# Mutating a nanobody against a bacterial PDZ protein

The starting design is a 114-residue nanobody that sits against several strands and a nearby loop of its target, a PDZ domain-containing protein from Alphaproteobacteria. All structures and outcomes here come from computation, so any statement about binding is a prediction, with no measurement behind it.

Target sequence: MAAVGGGILLLHTGPPKTPPAPPRDRLGILSAPPEASARAGGVLISKVRRGGPASSAGLMTGDVVVEFAGERTQRREDLLRVIAATPPGSFVPISYRRRDETLLTVMRLP

Starting nanobody: QVQLVETGGGLVQPGGSLRLSCTASGFTVGDYYMTWYRQAPGKQRELVAVIARNSDITNYTDSVRGRFTISRDNTKNMVYLQMNSLKPEDTAVYYCNVYKNTSWGQGTQVTVSS

Predicted complex (target, then binder):
Amino acid sequence: MAAVGGGILLLHTGPPKTPPAPPRDRLGILSAPPEASARAGGVLISKVRRGGPASSAGLMTGDVVVEFAGERTQRREDLLRVIAATPPGSFVPISYRRRDETLLTVMRLP
Amino acid sequence: QVQLVETGGGLVQPGGSLRLSCTASGFTVGDYYMTWYRQAPGKQRELVAVIARNSDITNYTDSVRGRFTISRDNTKNMVYLQMNSLKPEDTAVYYCNVYKNTSWGQGTQVTVSS
Repeated sequence: MAAVGGGILLLHTGPPKTPPAPPRDRLGILSAPPEASARAGGVLISKVRRGGPASSAGLMTGDVVVEFAGERTQRREDLLRVIAATPPGSFVPISYRRRDETLLTVMRLP
Repeated sequence: QVQLVETGGGLVQPGGSLRLSCTASGFTVGDYYMTWYRQAPGKQRELVAVIARNSDITNYTDSVRGRFTISRDNTKNMVYLQMNSLKPEDTAVYYCNVYKNTSWGQGTQVTVSS
């Protein structure tokens, strides 16, 4: 997941040794390298954390996120920017591609 | 100014049907993701159904899949929730919303009872 300046990680001073999950992990996914995502036409998911928000929303490895929270996501940076702009607790719509089908889910973003 | 008005709720027996309507103003429903939520007494508001912008792709929470259908009519600027095979656990106040809107309407009460 590519970092976007001024995003979720602008919270106060660094946490104690056992911090809560950092803001970049709000979705519970890892995205594929830029080349693979570019060929897929969106943000290609390379891993989904068990029990995380993406898993609960039904996202899987191999899915390509094409819109997140109503915004087109062509690159990891687009996704990070939109996440940073989305209030915690929001129910966000996600359009994604799986096996050449466009699908829709809604995720509660912690 | 975004406004959303839910209608069509009522009292119905298990197995019955209702059609909820959401009249929207201040935006065009076809340009946005539109959702139905419900809130039962003592519970948090939960997602029921969503319809994608610029398409008719939909999704549902598992407990209503196959029984409820979300749709919209862009010419009337309305969103609908057709609810079939209603169960007591569907009893709730139902709300429609548009993504990013933080103001909720009054909702419409659905009561499913013998």

Residues are numbered sequentially along each chain, without an antibody numbering scheme. The nanobody's CDR1 places Tyr33 between the target's Glu67 and Pro93. Its CDR2 reaches Glu67 through Arg53 and follows the target strand from Thr102 to Val106 with Val50, Ile57 and Asn59. In CDR3, Tyr99 and Lys100 lie near the target's Ala69 and Glu71, while framework residues Tyr37 and Leu47 meet the target's Phe91 and Val106.

Each new design is made from the best so far, the working design, and compared with it.

## Arg53 to Met

The nanobody's Arg53 forms a salt bridge with the target's Glu67 and a hydrogen bond to the backbone of Gly70. With Met here, the modelled interface deteriorates, and no reliable pose emerges. Met is long but uncharged, so it probably leaves Glu67 short of a partner.

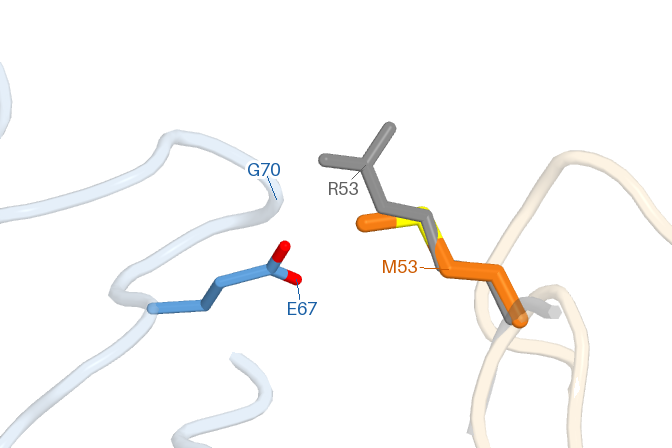
Arg53 to Met, laid onto the earlier pose by Glu67 and Gly70, with the old side chain gray, the new one orange and target residues blue. In every panel, a dashed line is a polar contact in that particular model; some don't hold up in repeat predictions, and the text doesn't count them.

## Asn59 to Leu

Asn59 in CDR2 rests against the target's Leu104 and hydrogen-bonds to its backbone. Swapping in Leu leaves the modelled interface about level, so Asn stays. Leu spreads across Leu104, Thr105 and Val106, but the hydrogen bond goes, the pose shifts and the nanobody's Val50 loses the target's Val106. The gains and losses may simply cancel.

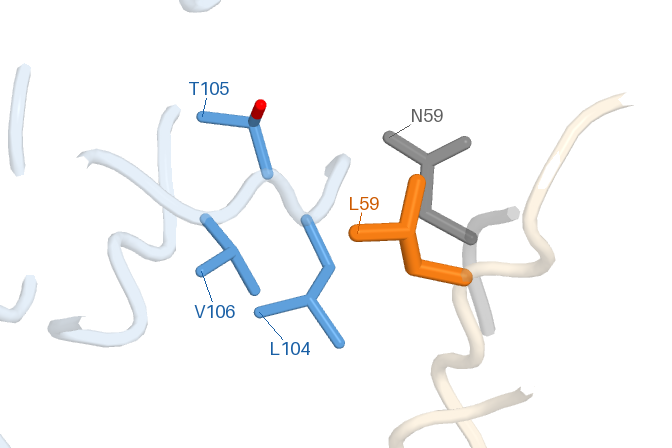
Asn59 to Leu beside the target's Leu104, Thr105 and Val106.

## Ile57 to Pro

Ile57, also in CDR2, lies against the target's Thr102 and Leu103. Pro improves the modelled interface and enters the working design.

The ring keeps both contacts and adds Leu104. Elsewhere, the nanobody's Tyr33 gains contact with Glu67 and its Lys100 hydrogen-bonds to the Ala69 backbone, while Val50 loses the target's Val106 and Tyr99 loses Val92. Proline restricts the backbone, which may hold CDR2 in a shape that suits this strand.

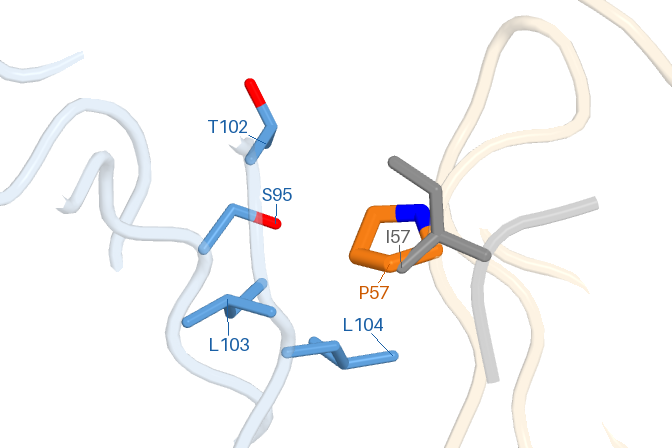
Ile57 to Pro with the target's Ser95, Thr102, Leu103 and Leu104.

## Tyr99 to Glu

In this model, Tyr99 of CDR3 covers the target's Ala69 and Pro93 and hydrogen-bonds to the backbone of Phe91. Glu is expected to hurt badly, and the nanobody has no dependable placement. A charged carboxylate is likely a poor substitute for a broad ring on this mostly nonpolar patch.

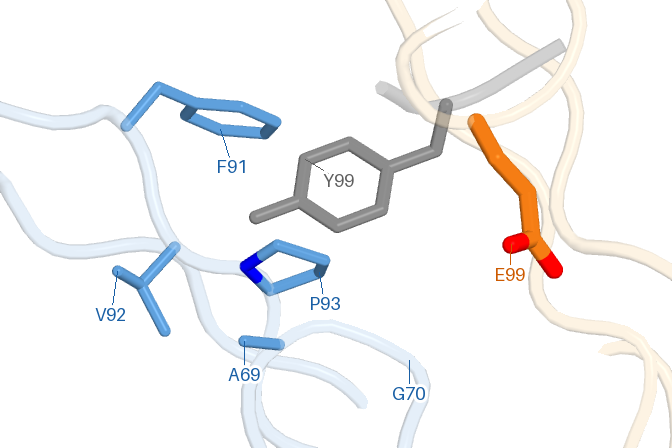
Tyr99 to Glu, laid onto the earlier pose near the target's Ala69, Phe91 and Pro93.

## Tyr33 to Phe and Arg53 to Asp

The nanobody's Tyr33 hydrogen-bonds to the target's Glu67 and Ser95, with its ring against Glu67, Gly70 and Pro93. Its Arg53 pairs with that same Glu67. When they become Phe and Asp, the modelled interface deteriorates sharply and the pose becomes uncertain.

Phe lacks the hydrogen-bonding hydroxyl, and Asp would bring a negative charge toward another. Either could be responsible, and this design cannot separate them.

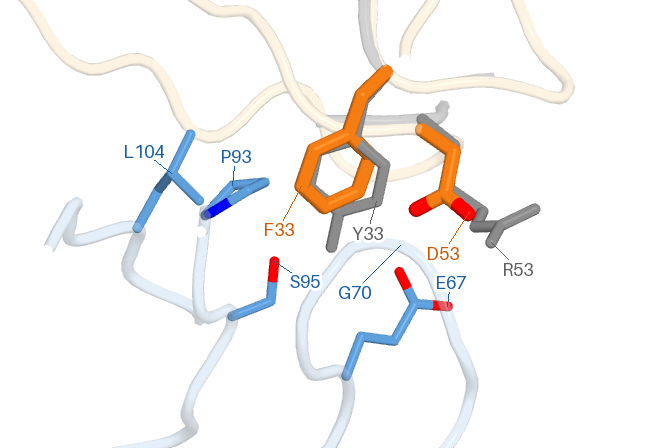
Tyr33 to Phe and Arg53 to Asp, laid onto the earlier pose around the target's Glu67, Gly70 and Ser95.

## Tyr33 to His

This mutation changes only the CDR1 tyrosine that links the target's Glu67 and Ser95. The predicted cost is large, and no trustworthy pose is found. His is aromatic and can form hydrogen bonds, but it is shorter and may not reach the partners of the tyrosine hydroxyl.

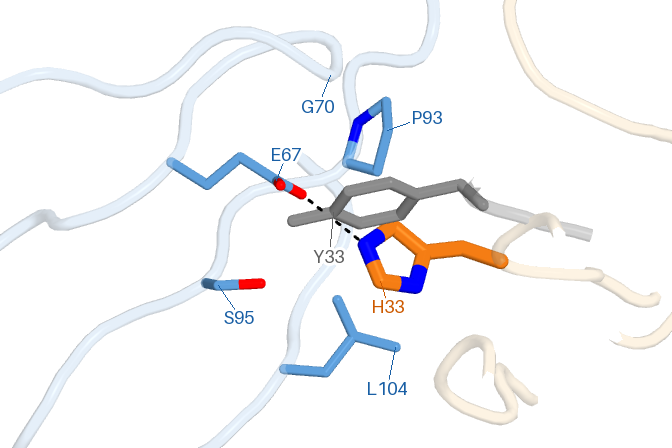
Tyr33 to His near the target's Glu67, Pro93 and Ser95.

## Tyr33 to Glu

Here Glu replaces the nanobody's Tyr33, whose ring lies over the target's Gly70 and Pro93. The modelled interface is far worse, with no convincing placement. Glu offers no ring for that surface and would probably repel the target's Glu67.

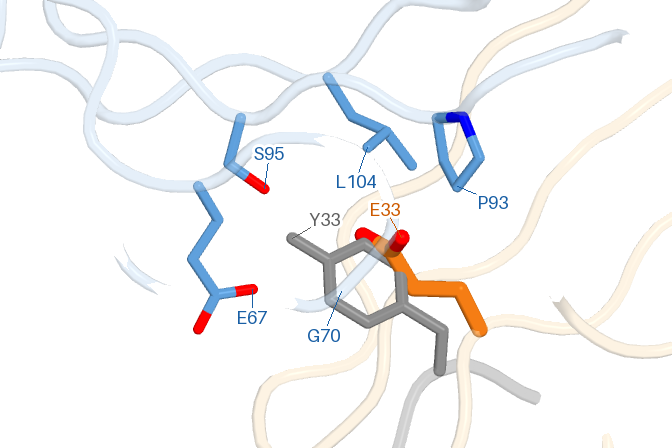
Tyr33 to Glu among the target's Glu67, Gly70, Pro93 and Ser95.

## Arg53 to Lys

Lys keeps the positive charge with which the nanobody's Arg53 meets the target's Glu67, next to its bond to Gly70. The modelled interface deteriorates severely.

Lys makes both the salt bridge and the hydrogen bond, so those contacts do not explain the drop. Elsewhere, the nanobody's Tyr33 loses its close fit against Glu67 and its Lys100 loses bonds to Ala69 and Glu71, although Val50 and Tyr99 each regain a contact. Arginine's flat, multi-donor tip may organize this region in a way a single amine cannot.

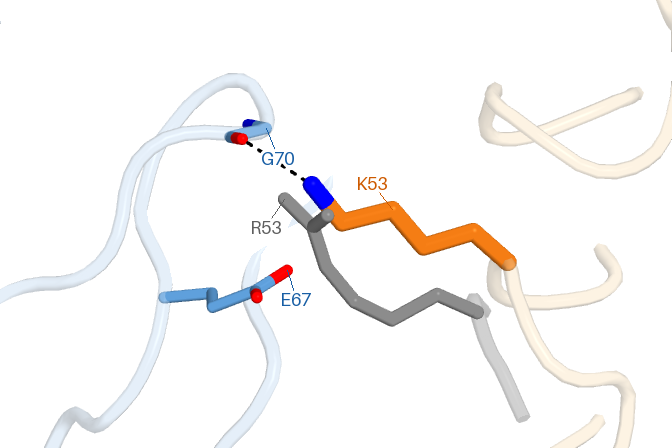
Arg53 to Lys facing the target's Glu67 and Gly70.

## Asn59 to His

The nanobody's Asn59 still contacts only the target's Leu104, through its side chain and backbone. His is expected to help, and it joins Pro57 in the working design.

The backbone hydrogen bond disappears, but the ring lies along Leu104, Thr105 and Val106. Leu reached the same residues without a gain, so coverage cannot be the whole story. A flat, partly polar ring may fit this strand better.

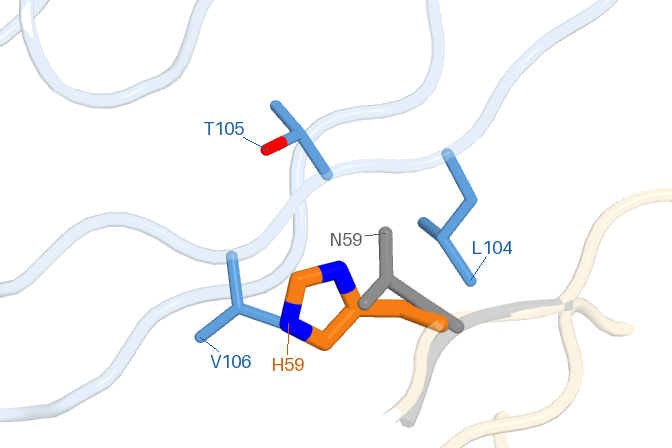
Asn59 to His along the target's Leu104, Thr105 and Val106.

## Lys100 to His

Lys100 in CDR3 forms a salt bridge with the target's Glu71, and both touches Ala69 and bonds to its backbone. Changing it to His is predicted to hurt, so Lys remains. His keeps both Ala69 interactions but not the salt bridge, the likely cost of a shorter, mostly neutral side chain.

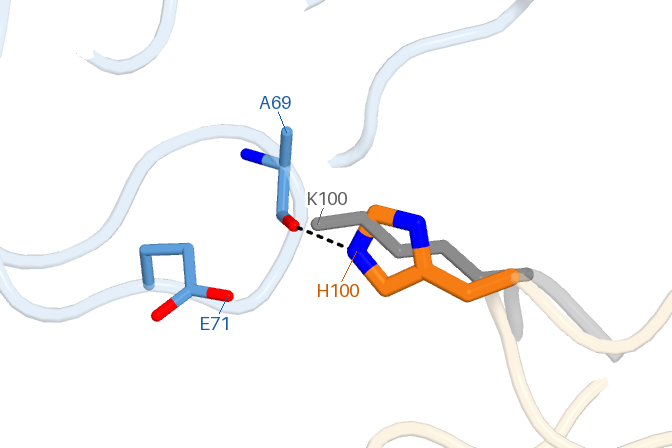
Lys100 to His by the target's Ala69 and Glu71.

## Tyr99 to Val

The nanobody's Tyr99 now spans the target's Ala69, Val92 and Pro93. With Val in its place, the modelled interface suffers heavily. Only the Pro93 contact survives, suggesting that being nonpolar is not enough and that this patch needs a side chain with reach.

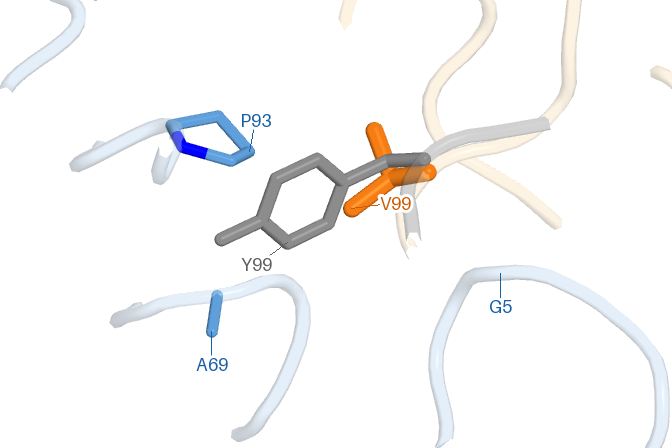
Tyr99 to Val near the target's Gly5, Ala69 and Pro93, with the old binder laid onto the new pose.

## Val50 to Ala

Val50 in CDR2 leans on the target's Leu104. Trimming it to Ala is expected to hurt. Ala only grazes Leu104 and Val106, the nanobody's Tyr33 loses some contact with Glu67, and its Lys100 lets go of Ala69. The missing methyl groups probably leave a gap that loosens the fit more widely.

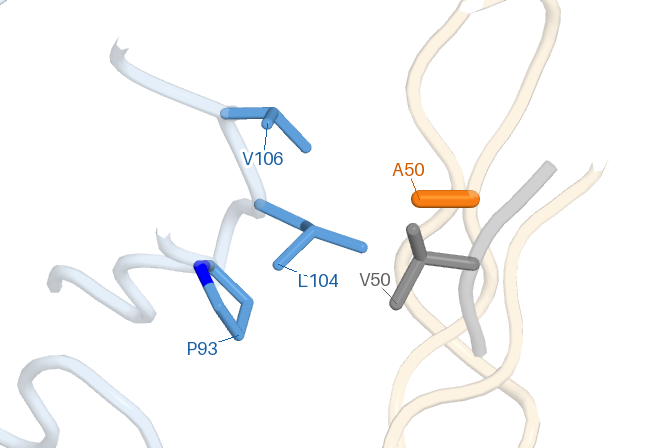
Val50 to Ala with the target's Pro93, Leu104 and Val106.

## Tyr33 to Phe and Tyr99 to Trp

Both nanobody positions stay aromatic in this design. Tyr33 hydrogen-bonds to the target's Glu67 and Ser95, while Tyr99 covers Ala69, Val92 and Pro93. Together the mutations make the modelled interface much worse.

Trp keeps the old contacts and adds Phe91 and a bond to the Ala69 backbone, while the nanobody's Lys100 loses Ala69. Phe still meets Gly70, Pro93 and Leu104 but makes neither hydrogen bond. The missing hydroxyl is a plausible cause, though Trp's bulk could also contribute.

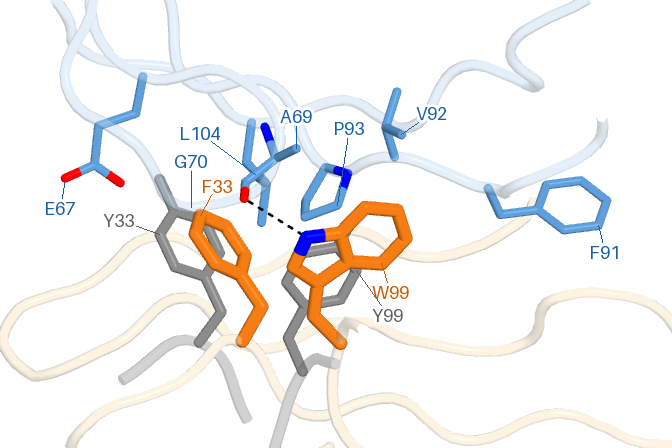
Tyr33 to Phe and Tyr99 to Trp around the target's Glu67, Ala69, Phe91 and Pro93.

## Ile51 to Lys

Ile51 in CDR2 makes only glancing contact with the target's Leu104. Lys makes little predicted difference and is not kept. It is just as remote from Leu104, and the only loss is a contact between the nanobody's Lys100 and the target's Ala69. This side chain seems to take little part in the interface.

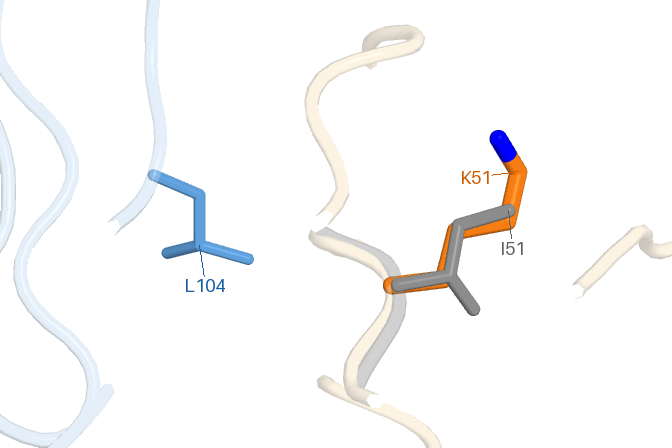
Ile51 to Lys near the target's Leu104.

## His59 to Leu

The nanobody's His59 lies along the target's Leu104, Thr105 and Val106. On changing it to Leu, the modelled interface deteriorates, and His stays. Leu touches the same residues, but the nanobody's Leu47 loses Val106 and its Lys100 loses a contact with Ala69. Branched Leu may seat the nanobody less snugly than the flat ring does.

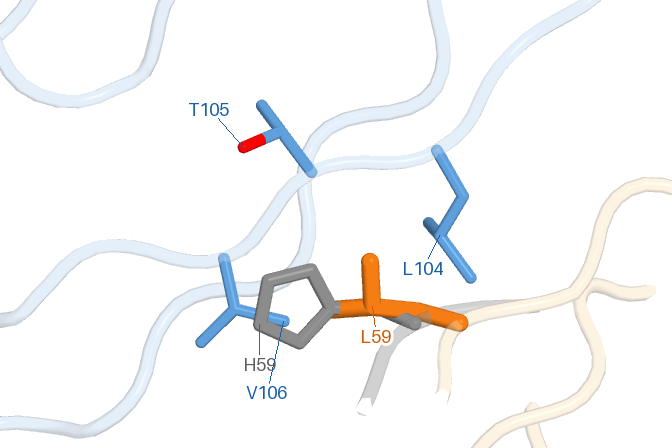
His59 to Leu against the target's Leu104, Thr105 and Val106.

## Ser55 to Thr and Pro57 to Lys

In CDR2, Ser55 has no lasting contact with the target, while Pro57 rests on the target's Thr102, Leu103 and Leu104. With Thr and Lys, the modelled interface improves, and both mutations pass into the working design.

Both new residues touch Thr102, and Lys57 forms a salt bridge with the target's Glu101. The nanobody's Ala52 now meets Leu104, while its Arg53 gives up the bond to Gly70. The new charge pair and the extra packing could each help, but neither mutation is tested alone.

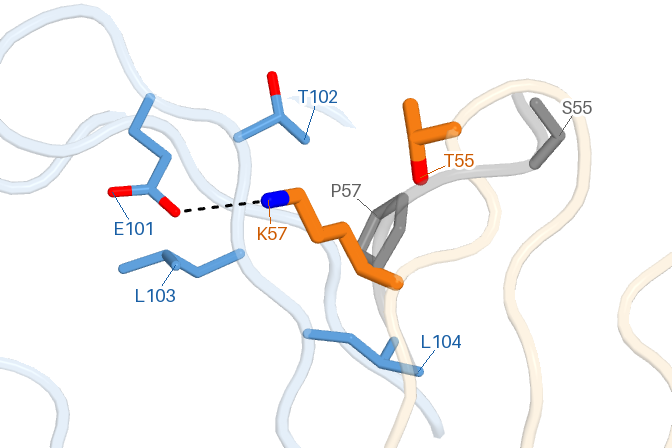
Ser55 to Thr and Pro57 to Lys beside the target strand from Glu101 to Leu104.

## Val50 to Ile

Ile adds one carbon to the nanobody's Val50, which sits against the target's Leu104. The modelled interface is essentially unchanged, and Val is retained. Ile contacts Pro93 instead, and the nanobody's Tyr33 loses Leu104, so the added bulk appears to rearrange the packing without bettering it.

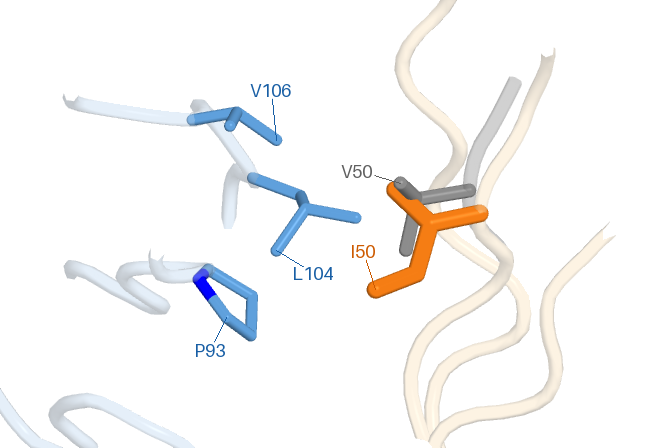
Val50 to Ile near the target's Pro93, Leu104 and Val106.

## Ile51 to Arg and Tyr99 to Asp

The nanobody's Ile51 just brushes the target's Leu104, and its Tyr99 lies on Ala69 and Pro93. Making them Arg and Asp is expected to hurt greatly.

The pose shifts, with Arg still marginal to Leu104 and Asp only skimming Ala69 and Gly70. Asp is the likelier cause, given how Glu fared at 99 and how little Lys mattered at 51, but the two are not separated here.

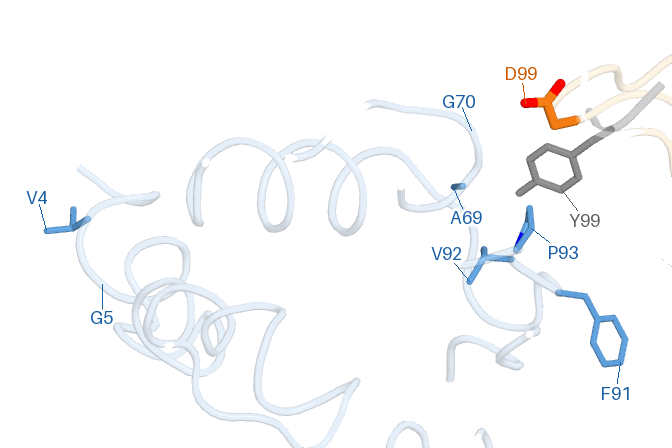
Tyr99 to Asp near the target's Ala69, Gly70, Phe91 and Pro93.

## Tyr33 to Glu, with the altered CDR2

The nanobody now carries Thr55, Lys57 and His59. Its Tyr33 still bonds to the target's Glu67 and Ser95, and also touches Gly70, Pro93 and Leu104. With Glu there, the modelled interface deteriorates drastically and no credible pose remains. The CDR2 gains apparently cannot offset losing the ring and placing an acid beside Glu67.

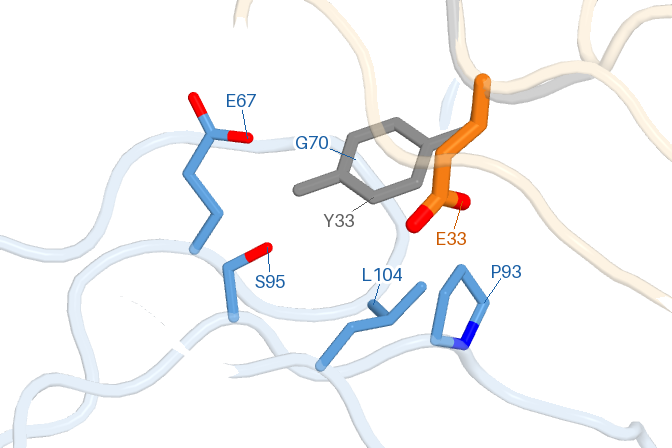
Tyr33 to Glu, laid onto the earlier pose by the target's Glu67, Pro93 and Ser95.

## The resulting design

The best design overall carries Ser55 to Thr, Ile57 to Lys (by way of Pro) and Asn59 to His. Its interface is modelled with confidence and is predicted to be far better than the starting one.

Final nanobody: QVQLVETGGGLVQPGGSLRLSCTASGFTVGDYYMTWYRQAPGKQRELVAVIARNTDKTHYTDSVRGRFTISRDNTKNMVYLQMNSLKPEDTAVYYCNVYKNTSWGQGTQVTVSS

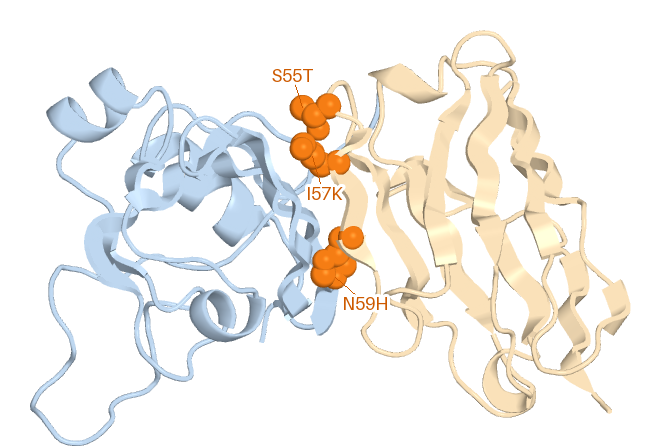
The final complex, with the target pale blue, the nanobody pale orange and side chains that differ from the start as orange spheres.

## What this target wants

The predictions favor keeping three nanobody residues. Tyr33 offers a hydroxyl to the target's Glu67 and Ser95 and a ring to Pro93. Arg53 pairs with Glu67 in a way Lys does not reproduce. Tyr99 gives broad cover to the target's Ala69 and Pro93. Lys is also preferred to His at 100, although its salt bridge with the target's Glu71 is not among the final contacts.

The predicted gains come along the target strand from Glu101 to Val106. There the models favor His at nanobody position 59, Val or Ile at 50, and Thr55 together with Lys57, which reaches the target's Glu101. Position 51 appears to contribute little.

The predictions argue against acidic residues at nanobody positions 33 and 99, against shrinking the side chains at 33, 50 and 99, and against replacing Arg53, even with another positive residue.